Student: Which surface of the target does this nanobody cover? The target is a PqqD family chaperone of lasso peptide biosynthesis, from Bacillaceae.

Target sequence: MIIMSKTELNIDLNTTVSQTPGHIVSDMNGEKVMLSVANGKYYNLGAIGGDIWGYIQKPITIDSLVNNLLTKYEVSKLDCQEQVESFLRVLKKEGLINIE

Starting nanobody: DVQLVESGGGLVQPGGSLRLSCAASGFTFSLGGMGWFRQAPGKEREFIGAINLRGGKTYYAISERGRFTISRDNSKNTLYLQMNSLRPEDTAVYYCAAAKLYFPGFYSEELFNYWGQGTLVTVSS

Folding the sequences together gives this model.
Amino acid sequence: MIIMSKTELNIDLNTTVSQTPGHIVSDMNGEKVMLSVANGKYYNLGAIGGDIWGYIQKPITIDSLVNNLLTKYEVSKLDCQEQVESFLRVLKKEGLINIE
Amino acid sequence: DVQLVESGGGLVQPGGSLRLSCAASGFTFSLGGMGWFRQAPGKEREFIGAINLRGGKTYYAISERGRFTISRDNSKNTLYLQMNSLRPEDTAVYYCAAAKLYFPGFYSEELFNYWGQGTLVTVSS
């Protein structure tokens, strides 16, 4: 029973992420709400999730994504990286992003 | 480091109410969100609801049907779960969870960094 569930989606600072197509985003008072036509669902990205979504419109490394977030949010780089990686895994499960 | 301790669980009759508490300690000022999950025997952990600590907005799983209410004290160090009209299927271990960066539209347990040990709620039929 190795802890292989989370650790081997191959997500690290050198991993590149980008949006999949089929999603429309609206700004609602500084938070972003997404209609995924592809998934037939609405997602409330919030403020932080909305920022992440904006940064991944074009392929970006996780290191660059984290550094962008550190300019706006008061959190350590390690904590930010862990939270971003977890969020990206959730987005991948929903089919919202590509991970290379 | 953040530590979470749940309390208030116990045995209750169907139709009854309970209020669970979650005391947070440590570097709690850096938390972005807190919430509640539960795990019934033999089932996966299920999201109940959460609060964005950066504005106080609460979010609930659709399945709760308005029976549960999340609130916090003025210090923001204690999170509450008020459970009303309890049913035998609400029997579970209830967990408090917290995150430094909170993503309100996504309810996956992997988005929460800190977890309490849980408090058992038993609703006898």
């Amino acid at each position: 029973m190795i802890i292989m569930s989370k650790t081997e989606l191959n997500i690290d600072l050198n991993t590149t992420v980008s949006q999949t197509p089929g999603h429309i985003v609206s700004d609602m008072n500084g938070e972003k709400v997404m209609l995924s036509v592809a998934n037939g669902k609405y997602y409330n990205l919030g403020a932080i999730g909305g920022d992440i979504w904006g940064y991944i419109q074009k392929p970006i490394t996780i290191d660059s994504l984290v550094n962008n977030l550190l300019t706006k949010y008061e959190v350590s780089k390690l904590d930010c990286q862990e939270q971003v990686e977890s969020f990206l895994r959730v987005l991948k499960k929903e089919g919202l992003i590509n991970i290379e | 480091d953040v530590q979470l301790v749940e309390s208030g669980g116990g045995l209750v009759q169907p139709g009854g109410s309970l209020r669970l508490s979650c005391a947070a300690s440590g570097f709690t000022f850096s938390l972005g969100g807190m919430g509640w999950f539960r795990q019934a025997p033999g089932k996966e952990r299920e999201f109940i609801g959460a609060i964005n600590l950066r504005g106080g907005k609460t979010y609930y799983a659709i399945s709760e049907r308005g029976r549960f209410t999340i609130s916090r004290d003025n210090s923001k160090n204690t999170l509450y779960l008020q459970m009303n009209s309890l049913r035998p299927e609400d029997t579970a271990v209830y967990y408090c969870a917290a995150a430094k960066l909170y993503f309100p539209g996504f309810y996956s347990e992997e988005l929460f960094n800190y977890w309490g040990q849980g408090t058992l709620v038993t609703v006898s039929s």

Tutor: A largely helical face, with a hydrophobic patch around target Ile48, Phe87 and Val90, bordered by Asp79, Gln83 and Lys93. The binder covers it with its CDR3 loop. Numbering is sequential along each chain, not an antibody scheme. All structures and outcomes here are computed, not measured.

Student: What does swapping binder Phe103 to Ser do?

Tutor: Predicted affinity falls. This CDR3 ring rests against target Ile48, Gly49, Ile52 and Phe87. Small, polar serine probably leaves that space unfilled, and the mutant has no reliable pose.

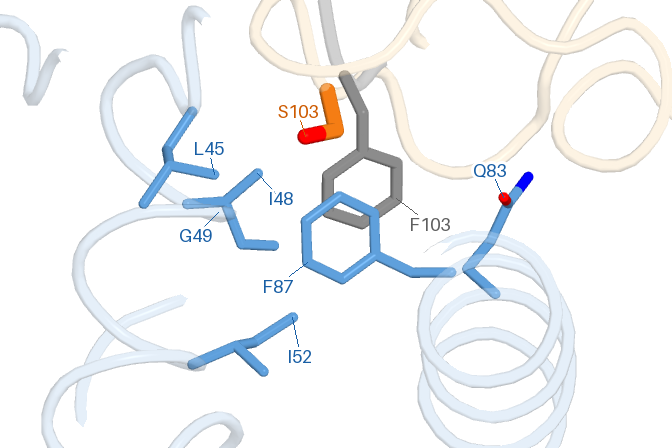
Phe103 to Ser, with the old side chain gray, the new orange, and target residues, including Ile48, Ile52 and Phe87, blue. In every panel, a dashed line is a polar contact in that particular model; the text follows the consensus of the predictions, so the two can differ.

Student: And Phe29 to Ser with Ala99 to Thr?

Tutor: This mutant outperforms the start in silico and becomes the best design so far. In CDR3, Ala99 only grazes target Gln83, whereas threonine hydrogen-bonds to it. Position 29, in CDR1, makes no lasting contact either way. The new bond is a plausible cause, but neither swap is tested alone.

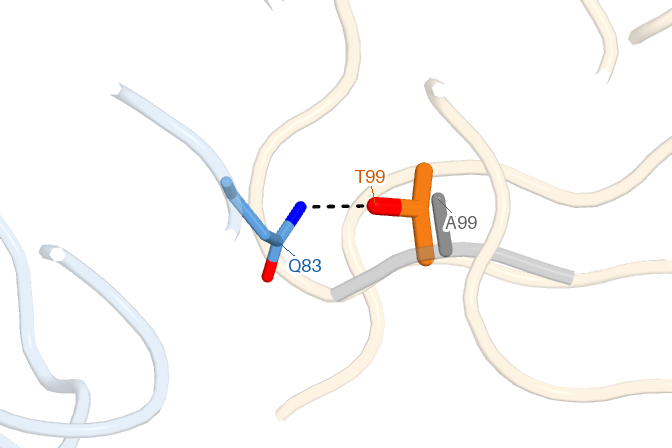
Ala99 to Thr beside target Gln83.

Student: Building on those, what about Leu101 to Tyr?

Tutor: It is expected to hurt badly. Leucine nestles against target Ile48, Cys80 and Gln83, and its backbone hydrogen-bonds to that glutamine. Tyrosine yields no convincing complex, perhaps because its ring is too bulky.

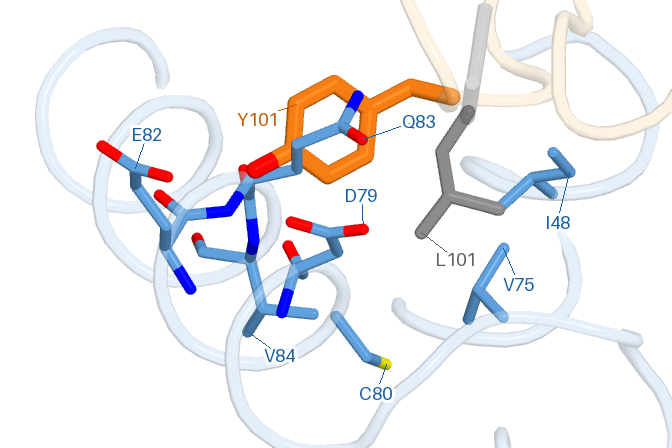
Leu101 to Tyr, overlaid on the earlier pose near target Ile48, Cys80 and Gln83.

Student: Tyr102 to Arg together with Gly105 to His?

Tutor: Predicted affinity falls steeply. Tyr102 brushes target Ile48, while Gly105 makes a backbone-to-backbone hydrogen bond with target Asn44. A side chain might obstruct that close approach, but the mutant's placement is uncertain and either swap could be responsible.

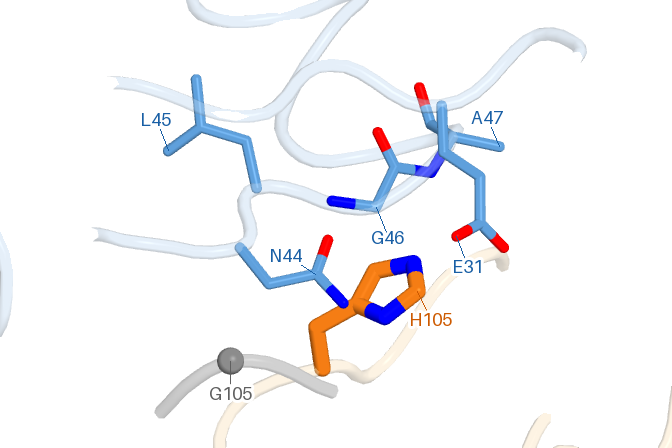
Gly105 to His, overlaid on the earlier pose near target Asn44 and Gly46.

Student: How does Leu111 to Tyr fare?

Tutor: It greatly underperforms in silico. This CDR3 leucine lies on target Ser86, Phe87 and Val90. A longer side chain with a polar tip may fit poorly against that helix, and no dependable pose emerges.

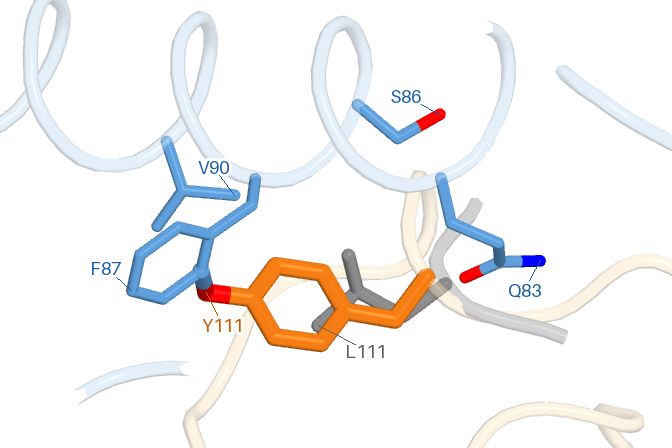
Leu111 to Tyr with target Ser86, Phe87 and Val90.

Student: What about Ser108 to Gly?

Tutor: Predicted affinity is about level, so serine stays. Its faint contact with target Val90 disappears, as does the salt bridge from binder Glu110 to target Lys93. Neither seems decisive here.

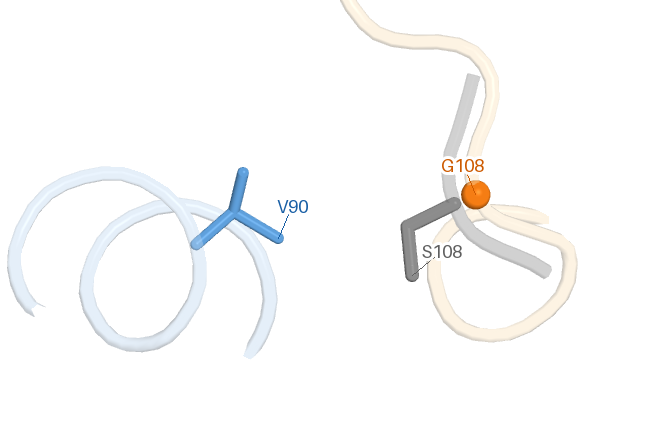
Ser108 to Gly near target Val90.

Student: And Thr99 to Ile?

Tutor: That is expected to hurt. Isoleucine is branched like threonine but has no hydroxyl to offer target Gln83, and its added bulk may crowd the site. The pose becomes uncertain.

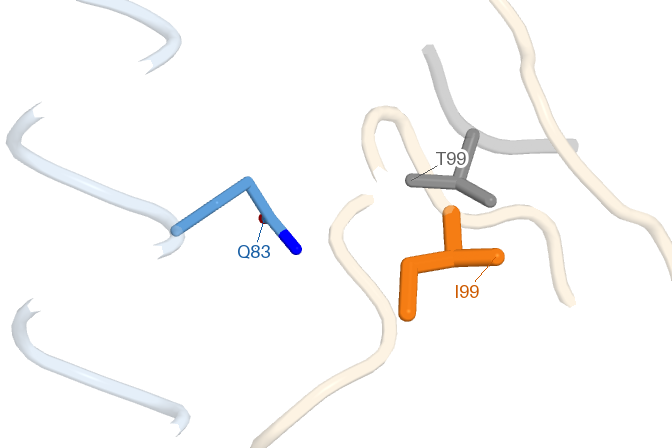
Thr99 to Ile beside target Gln83.

Student: What happens with Tyr102 to Glu?

Tutor: Predicted affinity falls sharply, with no trustworthy pose. Tyrosine's slight contact with target Ile48 hardly explains so large a loss, though a charge may be costly beside that hydrophobic residue.

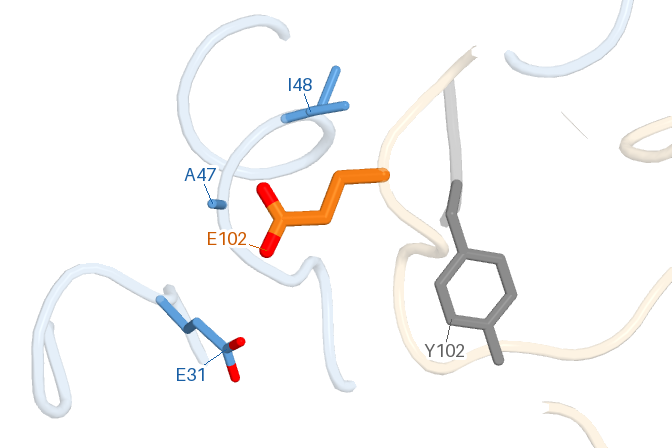
Tyr102 to Glu, overlaid on the earlier pose near target Glu31 and Ile48.

Student: Asn113 to Glu?

Tutor: It underperforms in silico. In the best design so far, this CDR3 asparagine skims target Glu82 and Gln83. The mutant cannot be placed reliably; repulsion from target Glu82 and Asp79 is one possibility.

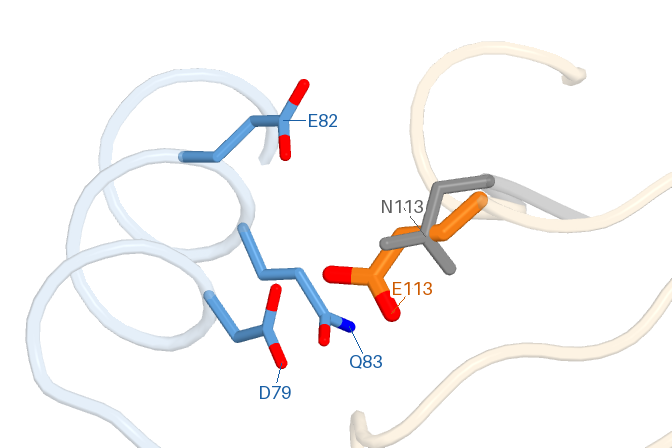
Asn113 to Glu, overlaid on the earlier pose near target Asp79, Glu82 and Gln83.

Student: How about Phe103 to His?

Tutor: It is expected to hurt greatly. Histidine keeps a ring, but a smaller, more polar one that probably suits target Ile48, Ile52 and Phe87 poorly. No clear binding arrangement is predicted.

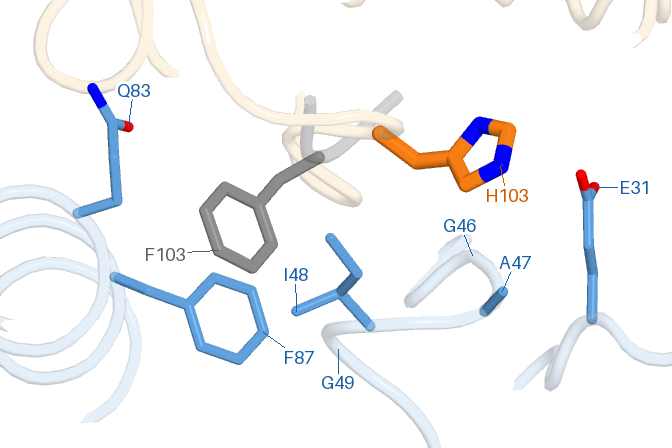
Phe103 to His with target Ile48, Gly49 and Phe87.

Student: And Phe103 to Val?

Tutor: Predicted affinity falls a long way, and the pose is unresolved. Valine is hydrophobic but short, which suggests that spanning target Ile48, Ile52 and Phe87 also takes phenylalanine's reach and shape.

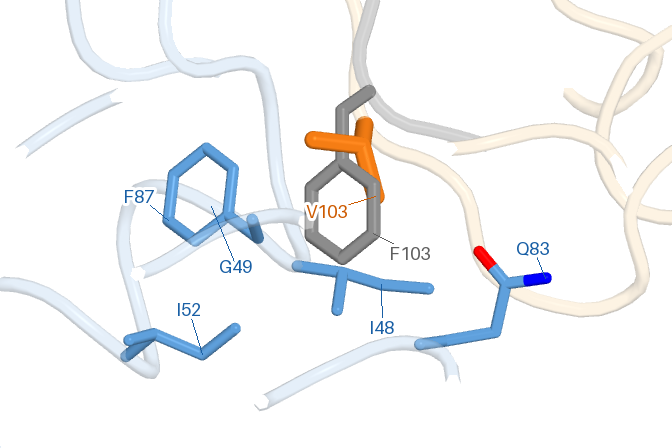
Phe103 to Val with target Ile48, Ile52 and Phe87.

Student: What does Thr99 to Tyr do?

Tutor: In silico it underperforms by a wide margin. Tyrosine carries its hydroxyl at the end of a large ring, probably too far out to reproduce threonine's bond to target Gln83. The complex is left ill-defined.

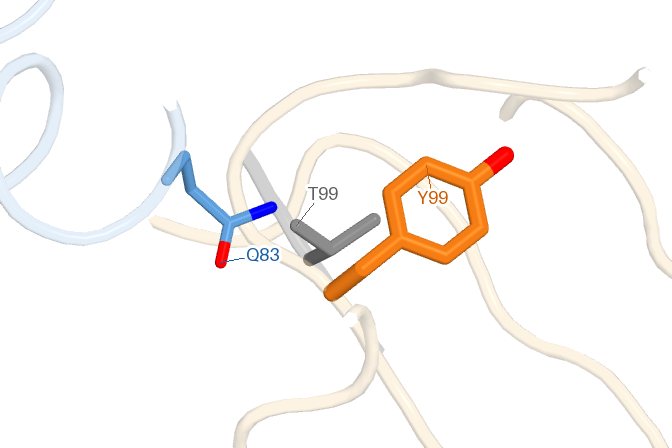
Thr99 to Tyr beside target Gln83.

Student: And Thr99 to Pro?

Tutor: Predicted affinity is essentially unchanged, so threonine stays. Proline merely grazes target Gln83. Meanwhile binder Lys100 gains a salt bridge to target Glu82, and binder Phe106 loses its packing against target Val90. These changes may cancel, or compactness at 99 may matter more than the hydrogen bond.

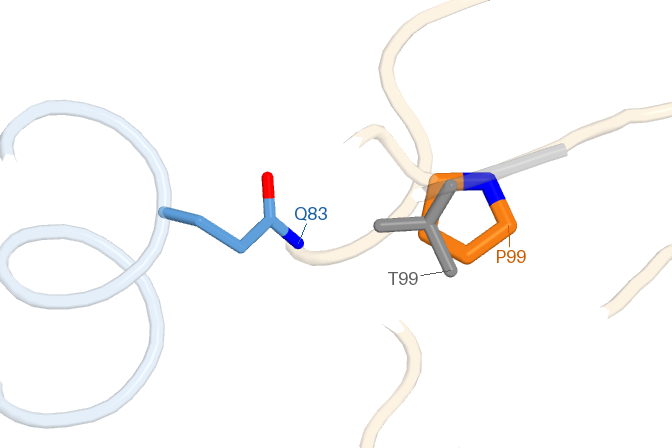
Thr99 to Pro beside target Gln83.

Student: What about Tyr107 to Glu?

Tutor: It is expected to help, making this the best design so far. Neither residue at this CDR3 position steadily touches the target. Binder Phe103 gains contact with target Gln83, while binder Glu110 stops leaning on target Val90. The effect may be indirect; the contacts do not settle it.

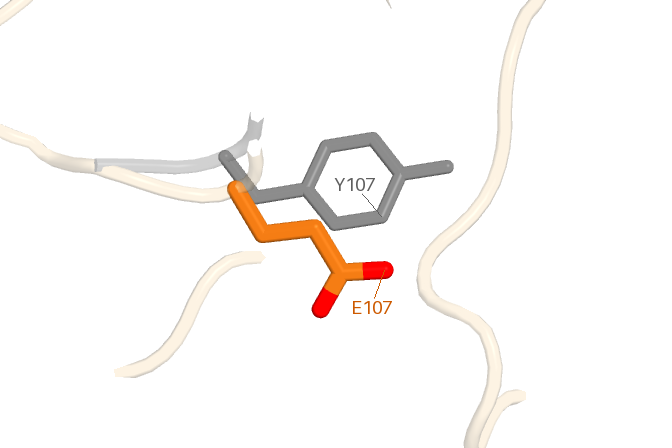
Tyr107 to Glu, with no target residue close enough to draw.

Student: From there, Gly105 to Lys?

Tutor: Predicted affinity falls heavily, and no credible pose remains. Glycine now sits lightly against target Asn44. Lysine may lack room there, or the loop may need backbone angles that glycine adopts most easily.

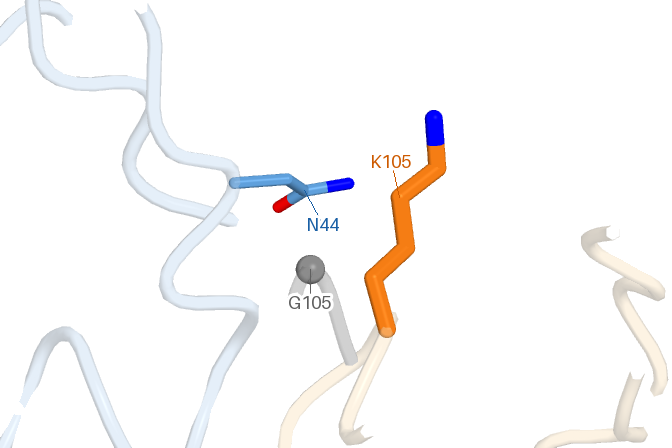
Gly105 to Lys, overlaid on the earlier pose near target Asn44.

Student: Lys100 to Thr combined with Phe106 to Tyr?

Tutor: The pair underperforms in silico. Lys100 forms a salt bridge with target Asp79, whereas threonine just brushes target Gln83. Phe106 lies among target Tyr43, Leu45, Phe87, Val90 and Leu91, but tyrosine holds no consistent contact. The binder shifts, losing Pro104's packing against target Gly46 and Glu110's bridge to target Lys93. The lost charge, a hydroxyl in a greasy site, or both could be responsible.

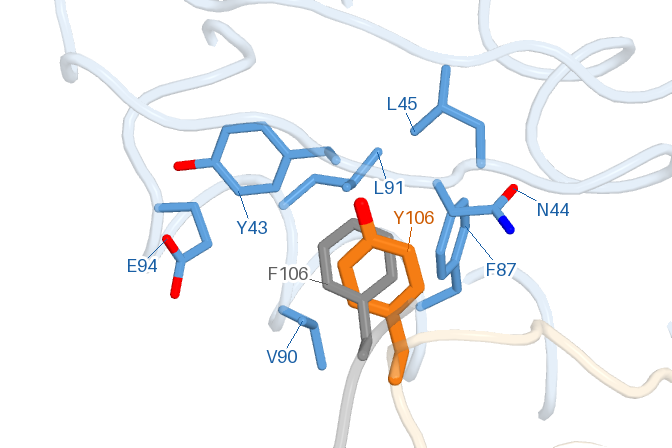
Phe106 to Tyr with target Tyr43, Leu45, Phe87 and Leu91.

Student: How does Tyr102 to Phe fare?

Tutor: Predicted affinity rises sharply, and this becomes the best design so far. Either ring only skims target Ile48. Binder Asn113 now settles against target Gln83, while binder Phe103 loses that contact. These small changes do not explain the gain, though shedding the hydroxyl may make it cheaper to exclude water.

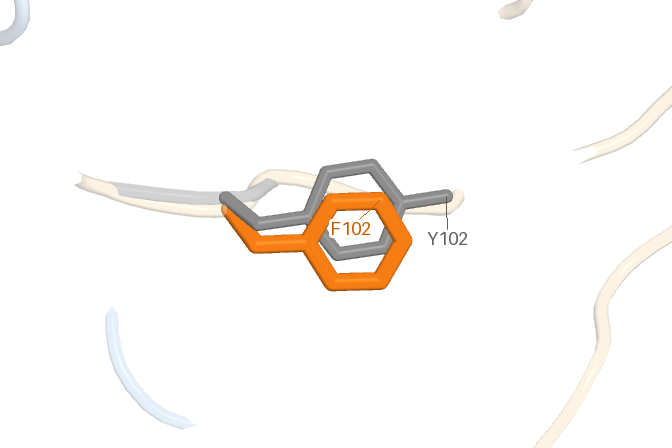
Tyr102 to Phe, with no target residue close enough to draw.

Student: On that design, Arg54 to Lys with Glu107 to Arg?

Tutor: Together they are expected to hurt severely. Neither position 54, in CDR2, nor 107 holds the target before or after, yet binder Glu110 loses a salt bridge to target Arg89. Reversing the charge at 107 might disturb that pairing, but the swaps cannot be separated.

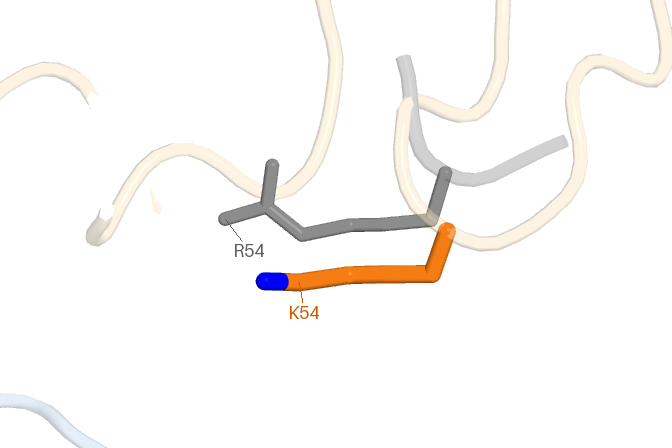
Arg54 to Lys, with no target residue close enough to draw.

Student: And Ser108 to Phe with Glu110 to Tyr?

Tutor: This mutant strongly underperforms in silico. Both new rings rest on target Val90, but Glu110's salt bridges to target Arg89 and Lys93 are gone, along with its contact with target Ser86. Packing is also lost between binder Tyr59 and target Glu31, and between binder Phe106 and target Glu94. The added rings may be a poor exchange for charge pairing, though neither swap is isolated.

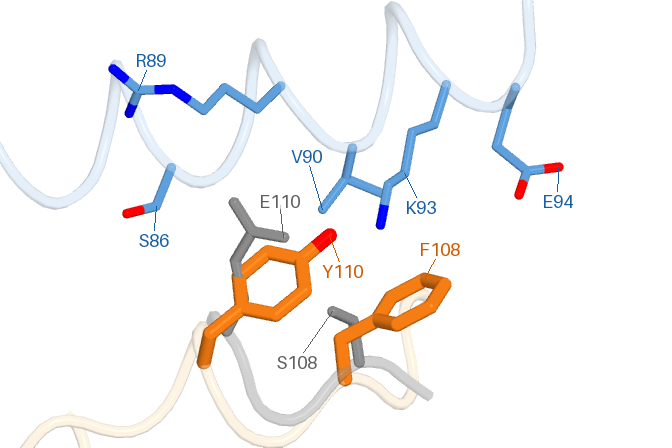
Ser108 to Phe and Glu110 to Tyr with target Arg89, Val90 and Lys93.

Student: Which design is best overall?

Tutor: The one carrying Phe29 to Ser, Ala99 to Thr, Tyr102 to Phe and Tyr107 to Glu. It far outperforms the start in silico, with a confidently predicted interface.

Final sequence: DVQLVESGGGLVQPGGSLRLSCAASGFTSSLGGMGWFRQAPGKEREFIGAINLRGGKTYYAISERGRFTISRDNSKNTLYLQMNSLRPEDTAVYYCAATKLFFPGFESEELFNYWGQGTLVTVSS

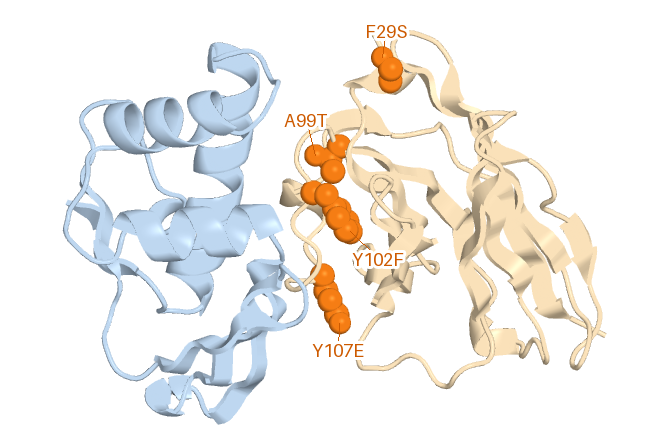
The final complex, with the target pale blue, the binder pale orange and side chains that differ from the start as orange spheres.

Student: So what does this target want from a binder?

Tutor: The predictions favor a closely fitted hydrophobic CDR3. Binder Leu101 and Phe103 cover the area around target Ile48, while binder Phe106 and Leu111 cover target Phe87 and Val90. Phenylalanine is preferred at 102, and glycine at 105, whose backbone bonds to target Asn44.

Around that core, they favor complementary polar partners. Binder Thr99 and Asn113 hydrogen-bond to target Gln83, binder Lys100 pairs with target Asp79, and binder Glu110 with target Arg89 and Lys93. In CDR2, Lys57 and Tyr59 engage target Glu31, although no swap tests them. Glutamate is favored at binder position 107 despite making no steady contact.

In the binder, the predictions argue against smaller or more polar residues at 103, tyrosine at 101 or 111, bulk at 99 or 105, and glutamate at 102 or 113.